An isoleucine on a helix near the C-terminus offered a conspicuous hydrophobic handle on our target, the DUF5659 domain-containing protein from a Dadabacteria bacterium. Our binder was an antibody Fv. Every structure and outcome here came from prediction, with no affinity ever measured.

The target: MHVETQDMWLTAFLTLNGLELHQLKDYGPRKLFVFKDDETFQRLKRNYYFNEGSVDPLELKNKIRELKSITVN

The starting antibody: VH: QVQLQQSGAELVKPGASVKLSCKASGYTSTNRWFQWVKQRPGQGLEWIGEILQVFKIANYNQKFKGKATLTVDTSSSTAYMQLSSLTSEDSAVYYCANKHQNPEYWGQGTTLTVSS VL: DVVMTQTPLSLPVSLGDQASISCRSSQSLQYSDGESPLHWYLQKPGQSPKLLIYKASNLYSGVPDRFSGSGSGTDFTLKISRVEAEDLGVYFCSQRYSSPMTFGGGTKLEIK

Modelled complex:
Amino acid sequence: MHVETQDMWLTAFLTLNGLELHQLKDYGPRKLFVFKDDETFQRLKRNYYFNEGSVDPLELKNKIRELKSITVN
Amino acid sequence: QVQLQQSGAELVKPGASVKLSCKASGYTSTNRWFQWVKQRPGQGLEWIGEILQVFKIANYNQKFKGKATLTVDTSSSTAYMQLSSLTSEDSAVYYCANKHQNPEYWGQGTTLTVSS
Amino acid sequence: DVVMTQTPLSLPVSLGDQASISCRSSQSLQYSDGESPLHWYLQKPGQSPKLLIYKASNLYSGVPDRFSGSGSGTDFTLKISRVEAEDLGVYFCSQRYSSPMTFGGGTKLEIK
């Protein structure tokens, strides 16, 4: 089972917290982020939306720049 | 200066496989896509697919699924393309290119000749 | 697949002439952000392709300003204001709006 998302901020949080990006799928002029829908994904996603996670600000900034770079076709 | 150095020309028999390489130098970023492009005389350019160095994620032109397999060695910044079950239709010059946002750099090309 | 149609196939010129090359896509390359992932390349004899213009109108670093690109939607044009000997070769357009990436058939710019 997989989850597809365009949410760059969620993806940055997930990957900075150790979740592996499964695939980048073409969606018109951009790519979608694809994650395996497992217990770790669901727990981190919940932490993200309930403000119960944290990230280093500089790492977040750098991760967002990386994700923007790799998703533009 | 970003440079892409491709492996040398190959002469192979039908039915065999070949693995072509593309080594990037002159940058340290791993958030780049290596592109692979086929050029046959008189047939223009065909996109084979791409592989993202940082995550080793590949996307393929459907036409080349089953023919081409893309891999990358992040530590050496070298991309590879294996072509399987070779036929004369696979004889071409194969280019790699490296994409970072908009700017691209191209390798010199590798000539593959499939001959009995 | 998006089909990219270039015209002309061959463009004989004298040095110093203006040259114009057309590229038409089988579907619009216009996205909501107003940019088109339409790129132009030059392949000189015996060389690999080199990027000239990206996103329809942006000159790649080091490309002379006698090159310009224009167009939107389905119709795009590359212009060379004064052709020099180093400009000879085959020009390709490409799109990456829709996967797979596709190329035009090429336009050979040559001395008449």

Numbering runs sequentially along each chain. Antibody residues carry VH or VL; the others belong to the target.

At the start, that isoleucine, Ile70, lay against VH Leu52 and VH Phe55, while VH Trp33 hydrogen-bonded to its backbone. On the target's strands, Lys31 formed a salt bridge with VH Glu50, and Asp26 with VL Arg96. We compare each mutant with the parent sequence, meaning the best design up to that point.

## VH position 100

Scoring VH H100Y suggested better binding to the target, and this mutant became the parent sequence. The CDR-H3 histidine had only grazed Ser69, and so did the tyrosine. Next door, however, VH Lys99 now packed against Asn73. Perhaps the larger ring helped position the loop, since its own contacts explained little.

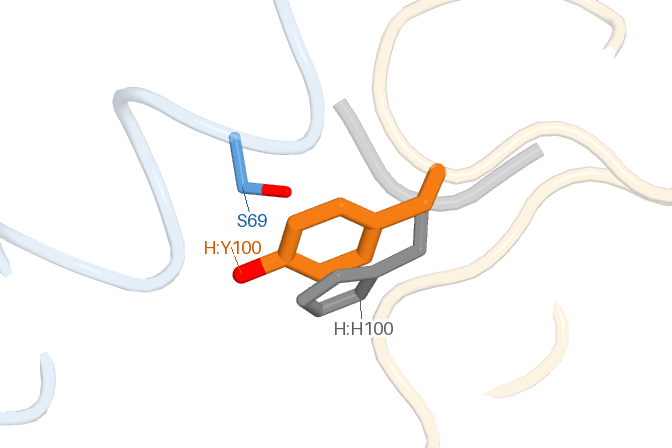
VH H100Y beside Ser69, with the old side chain gray, the new one orange and target residues blue. Dashes in these pictures mark polar contacts in a single prediction; the text counts only contacts that most of the models share.

## VL positions 31 and 96

Introducing VL Y31M/R96L sharply decreased the predicted affinity, so we kept the parent sequence. In CDR-L1, VL Tyr31 had covered Tyr27, Gly28 and Pro29; methionine reached only Pro29. In CDR-L3, leucine still touched Asn73, but the backbone hydrogen bond to it vanished, along with the arginine's salt bridge to Asp26. Several VH contacts disappeared too. Losing either the ring or the charge could have been responsible.

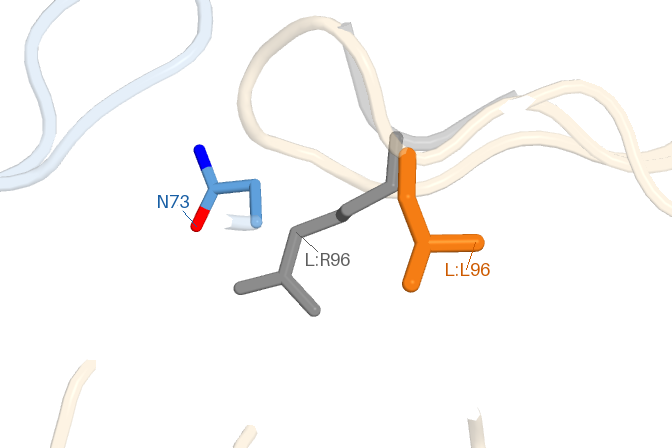
VL R96L near Asn73, with the old binder laid onto the new pose.

## VH position 99

Mutant VH K99S, scored against the target, showed a large loss in predicted affinity and was dropped. The CDR-H3 lysine had hydrogen-bonded to the backbone of Val72 and packed on Asn73. With serine, the antibody could not be placed reliably. Such a short side chain may have left a gap beside the target's tail.

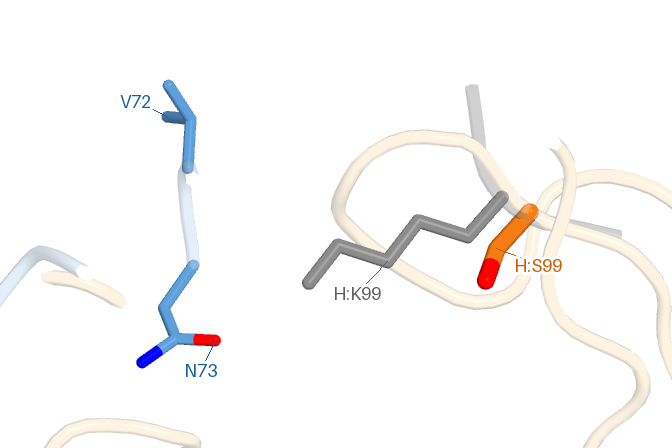
VH K99S with Val72 and Asn73.

## VH position 55

Scoring VH F55Y pointed to stronger binding, and we carried it forward. The CDR-H2 phenylalanine had rested on Leu21, Glu66 and Ile70. Tyrosine preserved that packing and added hydrogen bonds to Lys63 and Glu66, while VH Ile57 picked up Leu24. A hydroxyl can both donate and accept hydrogen bonds, which probably suited this border between a hydrophobic patch and charged helix residues.

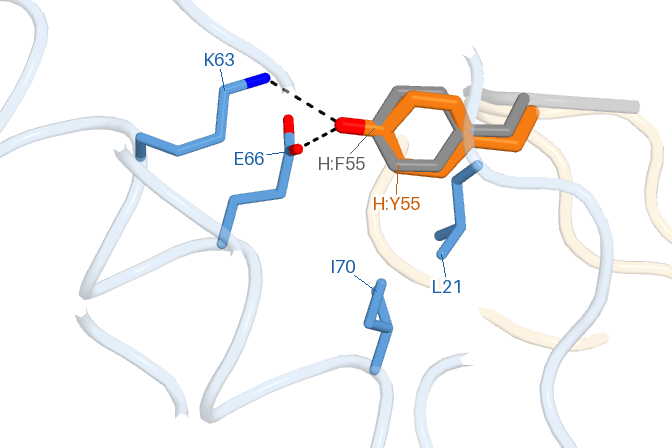
VH F55Y among Leu21, Lys63, Glu66 and Ile70.

## VH positions 52 and 55

Introducing VH L52N/Y55V greatly reduced the modelled affinity, and the parent sequence stood. Both CDR-H2 residues had packed on Ile70, and no dependable complex emerged without them. Asparagine brought a polar amide to a hydrophobic contact, and valine lacked the tyrosine's reach and hydroxyl. We could not divide the cost between them.

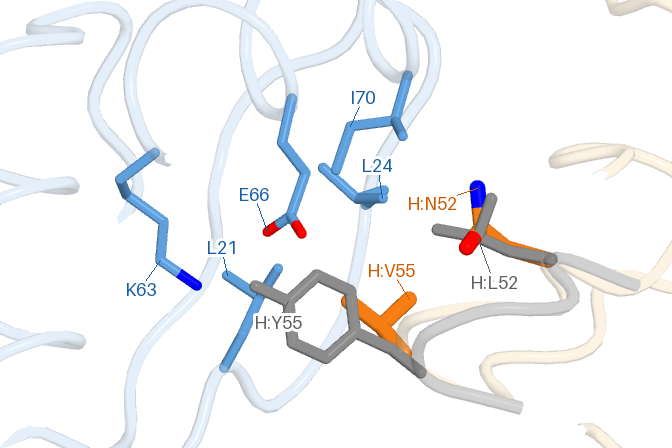
VH L52N/Y55V laid onto the earlier design's pose, with Leu21, Leu24, Lys63, Glu66 and Ile70.

## VL position 99

Mutant VL S99T came back with essentially no change in predicted affinity, so serine stayed. In CDR-L3, serine had packed against Asp26, whereas threonine hydrogen-bonded to it. Elsewhere, VH Asn31 gained contact with Ser69, but VH Lys99 came close to the similarly charged Lys31. These shifts may have cancelled, or the new bond may simply have been worth little.

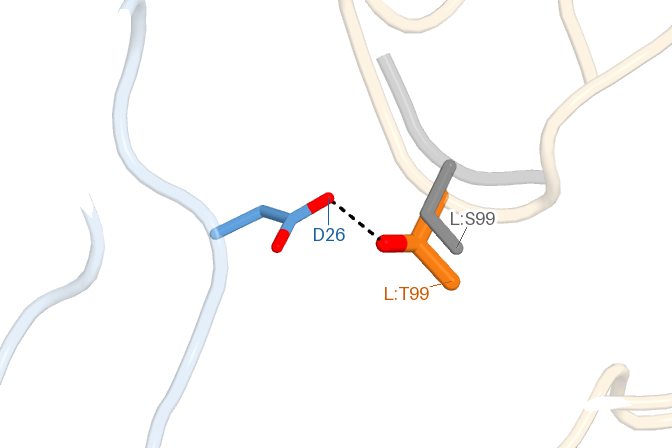
VL S99T next to Asp26.

## VH position 52

Scoring VH L52F suggested far poorer binding, and we kept the leucine. It had packed on Ile70; with phenylalanine, the model found no convincing arrangement. Both side chains are hydrophobic, so the likely trouble was shape: a bulky, rigid ring may not fit where a branched leucine did.

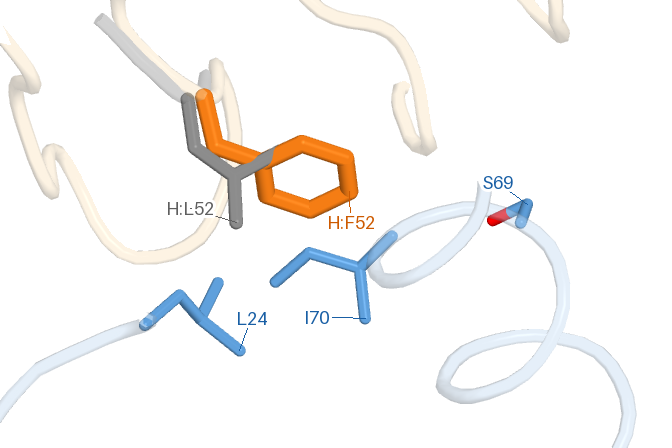
VH L52F with Leu24, Ser69 and Ile70.

## VH position 52 and VL position 31

Introducing VH L52D with VL Y31N cut the predicted affinity severely, and neither mutation was kept. The parent sequence had VH Leu52 on Ile70, and VL Tyr31 lying over Gly28 and Pro29, hydrogen-bonded to the Gly28 backbone. The mutant had no reliable binding mode. Burying a carboxylate against isoleucine would be costly, and asparagine offers proline little surface, so either could have contributed.

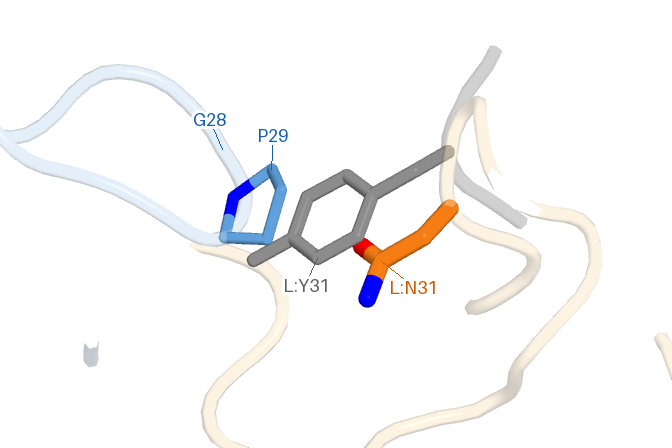
VL Y31N beside Gly28 and Pro29.

## VH positions 55 and 100

Mutant VH Y55S/Y100R registered a large loss in computed affinity and was set aside. Serine made no lasting contact, giving up the tyrosine's packing and its hydrogen bonds to Lys63 and Glu66. Arginine brushed Ser69 much as its predecessor had, and VH Asn59 gained a hydrogen bond to Gln23. The visible damage was at VH 55, though the added charge in CDR-H3 could also have mattered.

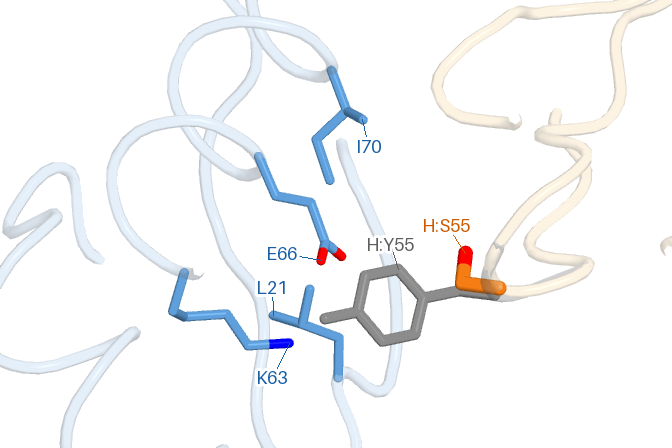
VH Y55S with Leu21, Lys63, Glu66 and Ile70.

## VH positions 54 and 58

Scoring VH V54Y/A58L indicated much weaker binding, leaving the parent sequence in place. VH Val54 had skimmed Glu66 and Ile70, and VH Ala58 had used its backbone to hydrogen-bond to Gln23. The mutant could not be docked with any certainty. Both mutations added bulk to CDR-H2, which may have crowded the interface or bent the loop.

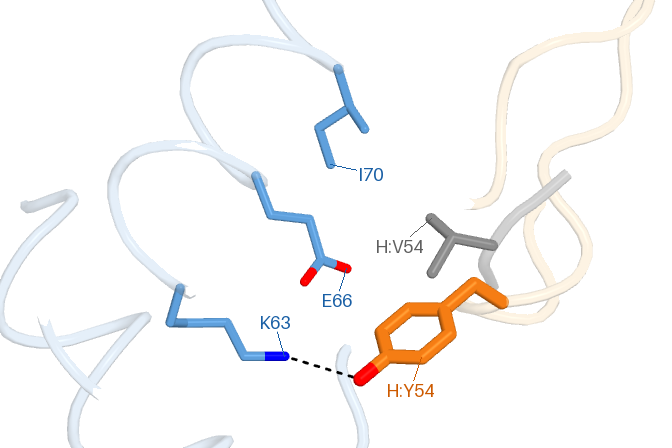
VH V54Y near Lys63, Glu66 and Ile70.

## VH positions 99 and 100

Introducing VH K99L/Y100L left the predicted affinity about the same, and we stayed with the parent sequence. Neither leucine held a steady contact, so the lysine's links to Val72 and Asn73 were gone, as was the tyrosine's light touch on Ser69. Those contacts were evidently dispensable here. Recall that serine at VH 99 had fared badly: perhaps leucine supplied enough bulk to support the loop, or the second mutation compensated.

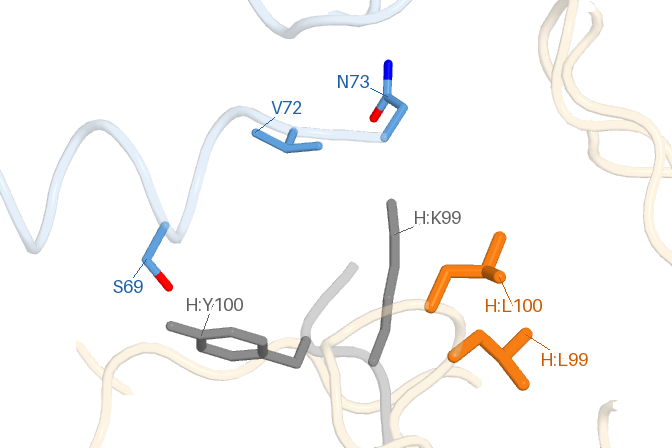
VH K99L/Y100L with Ser69, Val72 and Asn73.

## VH positions 101 and 103

Mutant VH Q101E/P103D showed a gain in predicted affinity and became the parent sequence. The CDR-H3 glutamine had hardly touched Val72 and Asn73. Glutamate formed a salt bridge with Arg65 and packed on Ser69 and Val72. VH 103 made no steady contact before or after. The new charge pair was the natural explanation, although replacing proline could also have relaxed the loop.

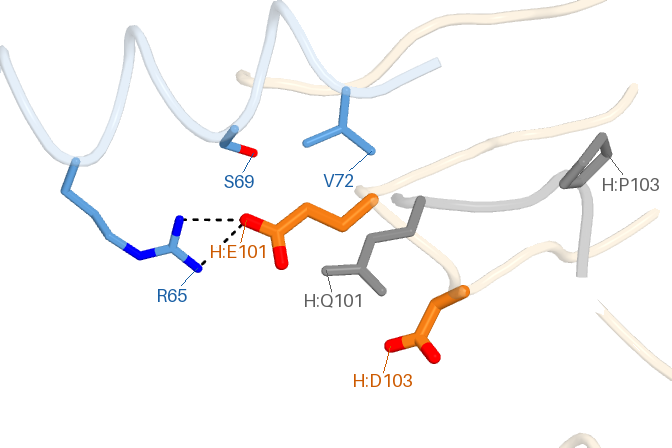
VH Q101E/P103D with Arg65, Ser69 and Val72.

## VL positions 55 and 97

Scoring VL K55R/Y97A suggested tighter binding, and both mutations were carried forward. The CDR-L2 residue stayed peripheral, brushing Val72 instead of Asn73. In CDR-L3, the tyrosine had only skimmed Gly28, but alanine packed against it and formed a backbone-to-backbone hydrogen bond. VL Pro37 and the VL Arg96 backbone also engaged Asn73. Removing the ring may have let the main chains approach, though neither mutation was tested alone.

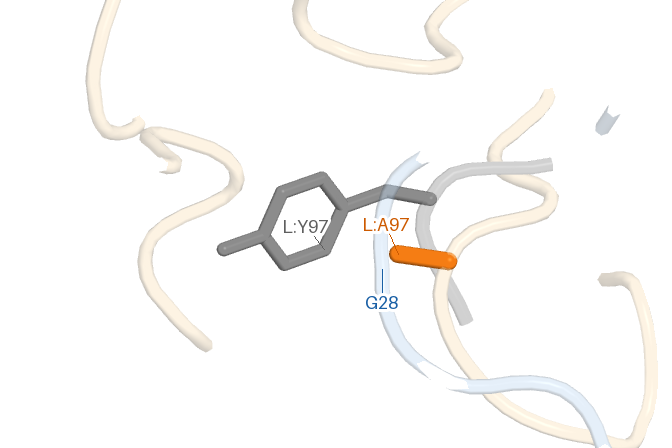
VL Y97A beside Gly28.

## VH positions 31 and 55

Introducing VH N31F/Y55N made little difference to the modelled affinity, so the parent sequence remained. In CDR-H1, phenylalanine kept the asparagine's packing on Glu66 and Ile70 and added a hydrogen bond from its backbone to Ser69. Asparagine at VH 55 retained only a faint contact with Leu21. The new ring may have made up for the lost one on the same helix; either way, VH Tyr55 was replaceable in this setting.

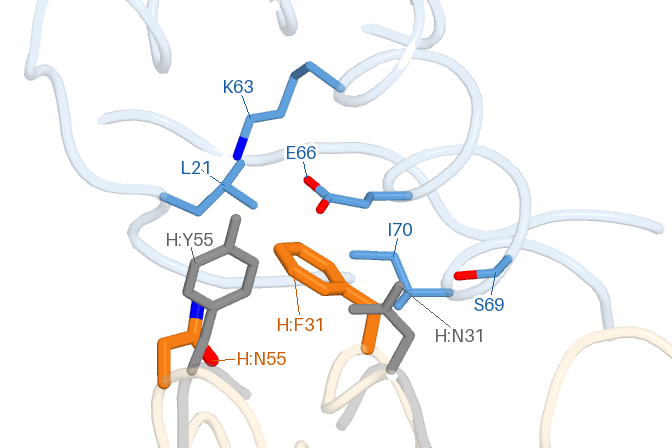
VH N31F/Y55N with Leu21, Lys63, Glu66, Ser69 and Ile70.

## Position 31 of each chain

Mutant VH N31S with VL Y31F gave no real change in predicted affinity and was not adopted. Serine loosened the packing on Glu66 and Ile70, while VH Tyr100 gained a hydrogen bond to Ser69. Phenylalanine covered Gly28 and Pro29 just as tyrosine had, hinting that the ring mattered more there than the hydroxyl.

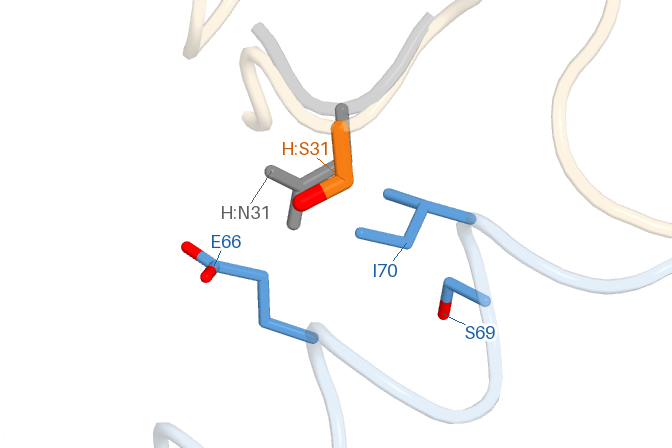
VH N31S with Glu66, Ser69 and Ile70.

## What the target wanted

The best design combined VH F55Y/H100Y/Q101E/P103D with VL K55R/Y97A. It was predicted to bind far better than the starting antibody, with a confidently modelled interface.

Its sequence: VH: QVQLQQSGAELVKPGASVKLSCKASGYTSTNRWFQWVKQRPGQGLEWIGEILQVYKIANYNQKFKGKATLTVDTSSSTAYMQLSSLTSEDSAVYYCANKYENDEYWGQGTTLTVSS VL: DVVMTQTPLSLPVSLGDQASISCRSSQSLQYSDGESPLHWYLQKPGQSPKLLIYRASNLYSGVPDRFSGSGSGTDFTLKISRVEAEDLGVYFCSQRASSPMTFGGGTKLEIK

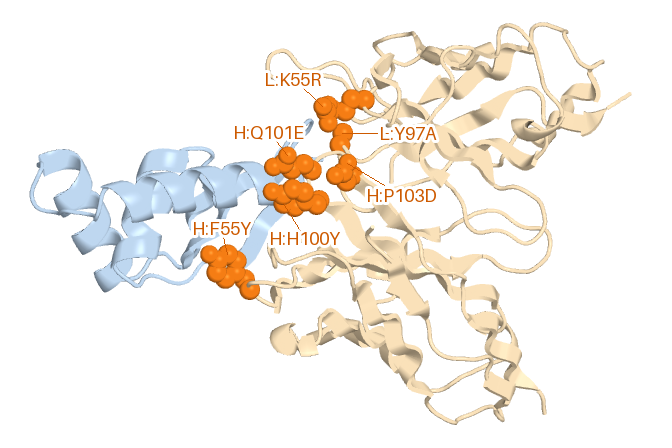
The whole final complex, with the target pale blue, the binder pale orange and side chains that differ from the start as orange spheres.

So what did the predictions favor? Around Ile70, they favored well-fitted hydrophobic packing, with leucine at VH 52 and, preferably, tyrosine at VH 55 reaching Lys63 and Glu66. VH Trp33 and VH Glu50, facing Ile70 and Lys31 respectively, were never varied.

The preferred design also matched charges: VH Glu101 with Arg65, VL Arg96 with Asp26, and VL Asp33 with Arg30. At the Gly28–Pro29 loop, the predictions leaned toward an aromatic ring at VL 31 and a small residue at VL 97. In CDR-H3, tyrosine beat histidine at VH 100, and VH 99 seemed to need some bulk more than a charge.

They argued against serine at VH 99 and phenylalanine at VH 52. On the less certain evidence of paired mutations, they also discouraged polar residues at VH 52, enlarging VH 54 and 58 together, and shrinking VH 55 without other cover for the helix.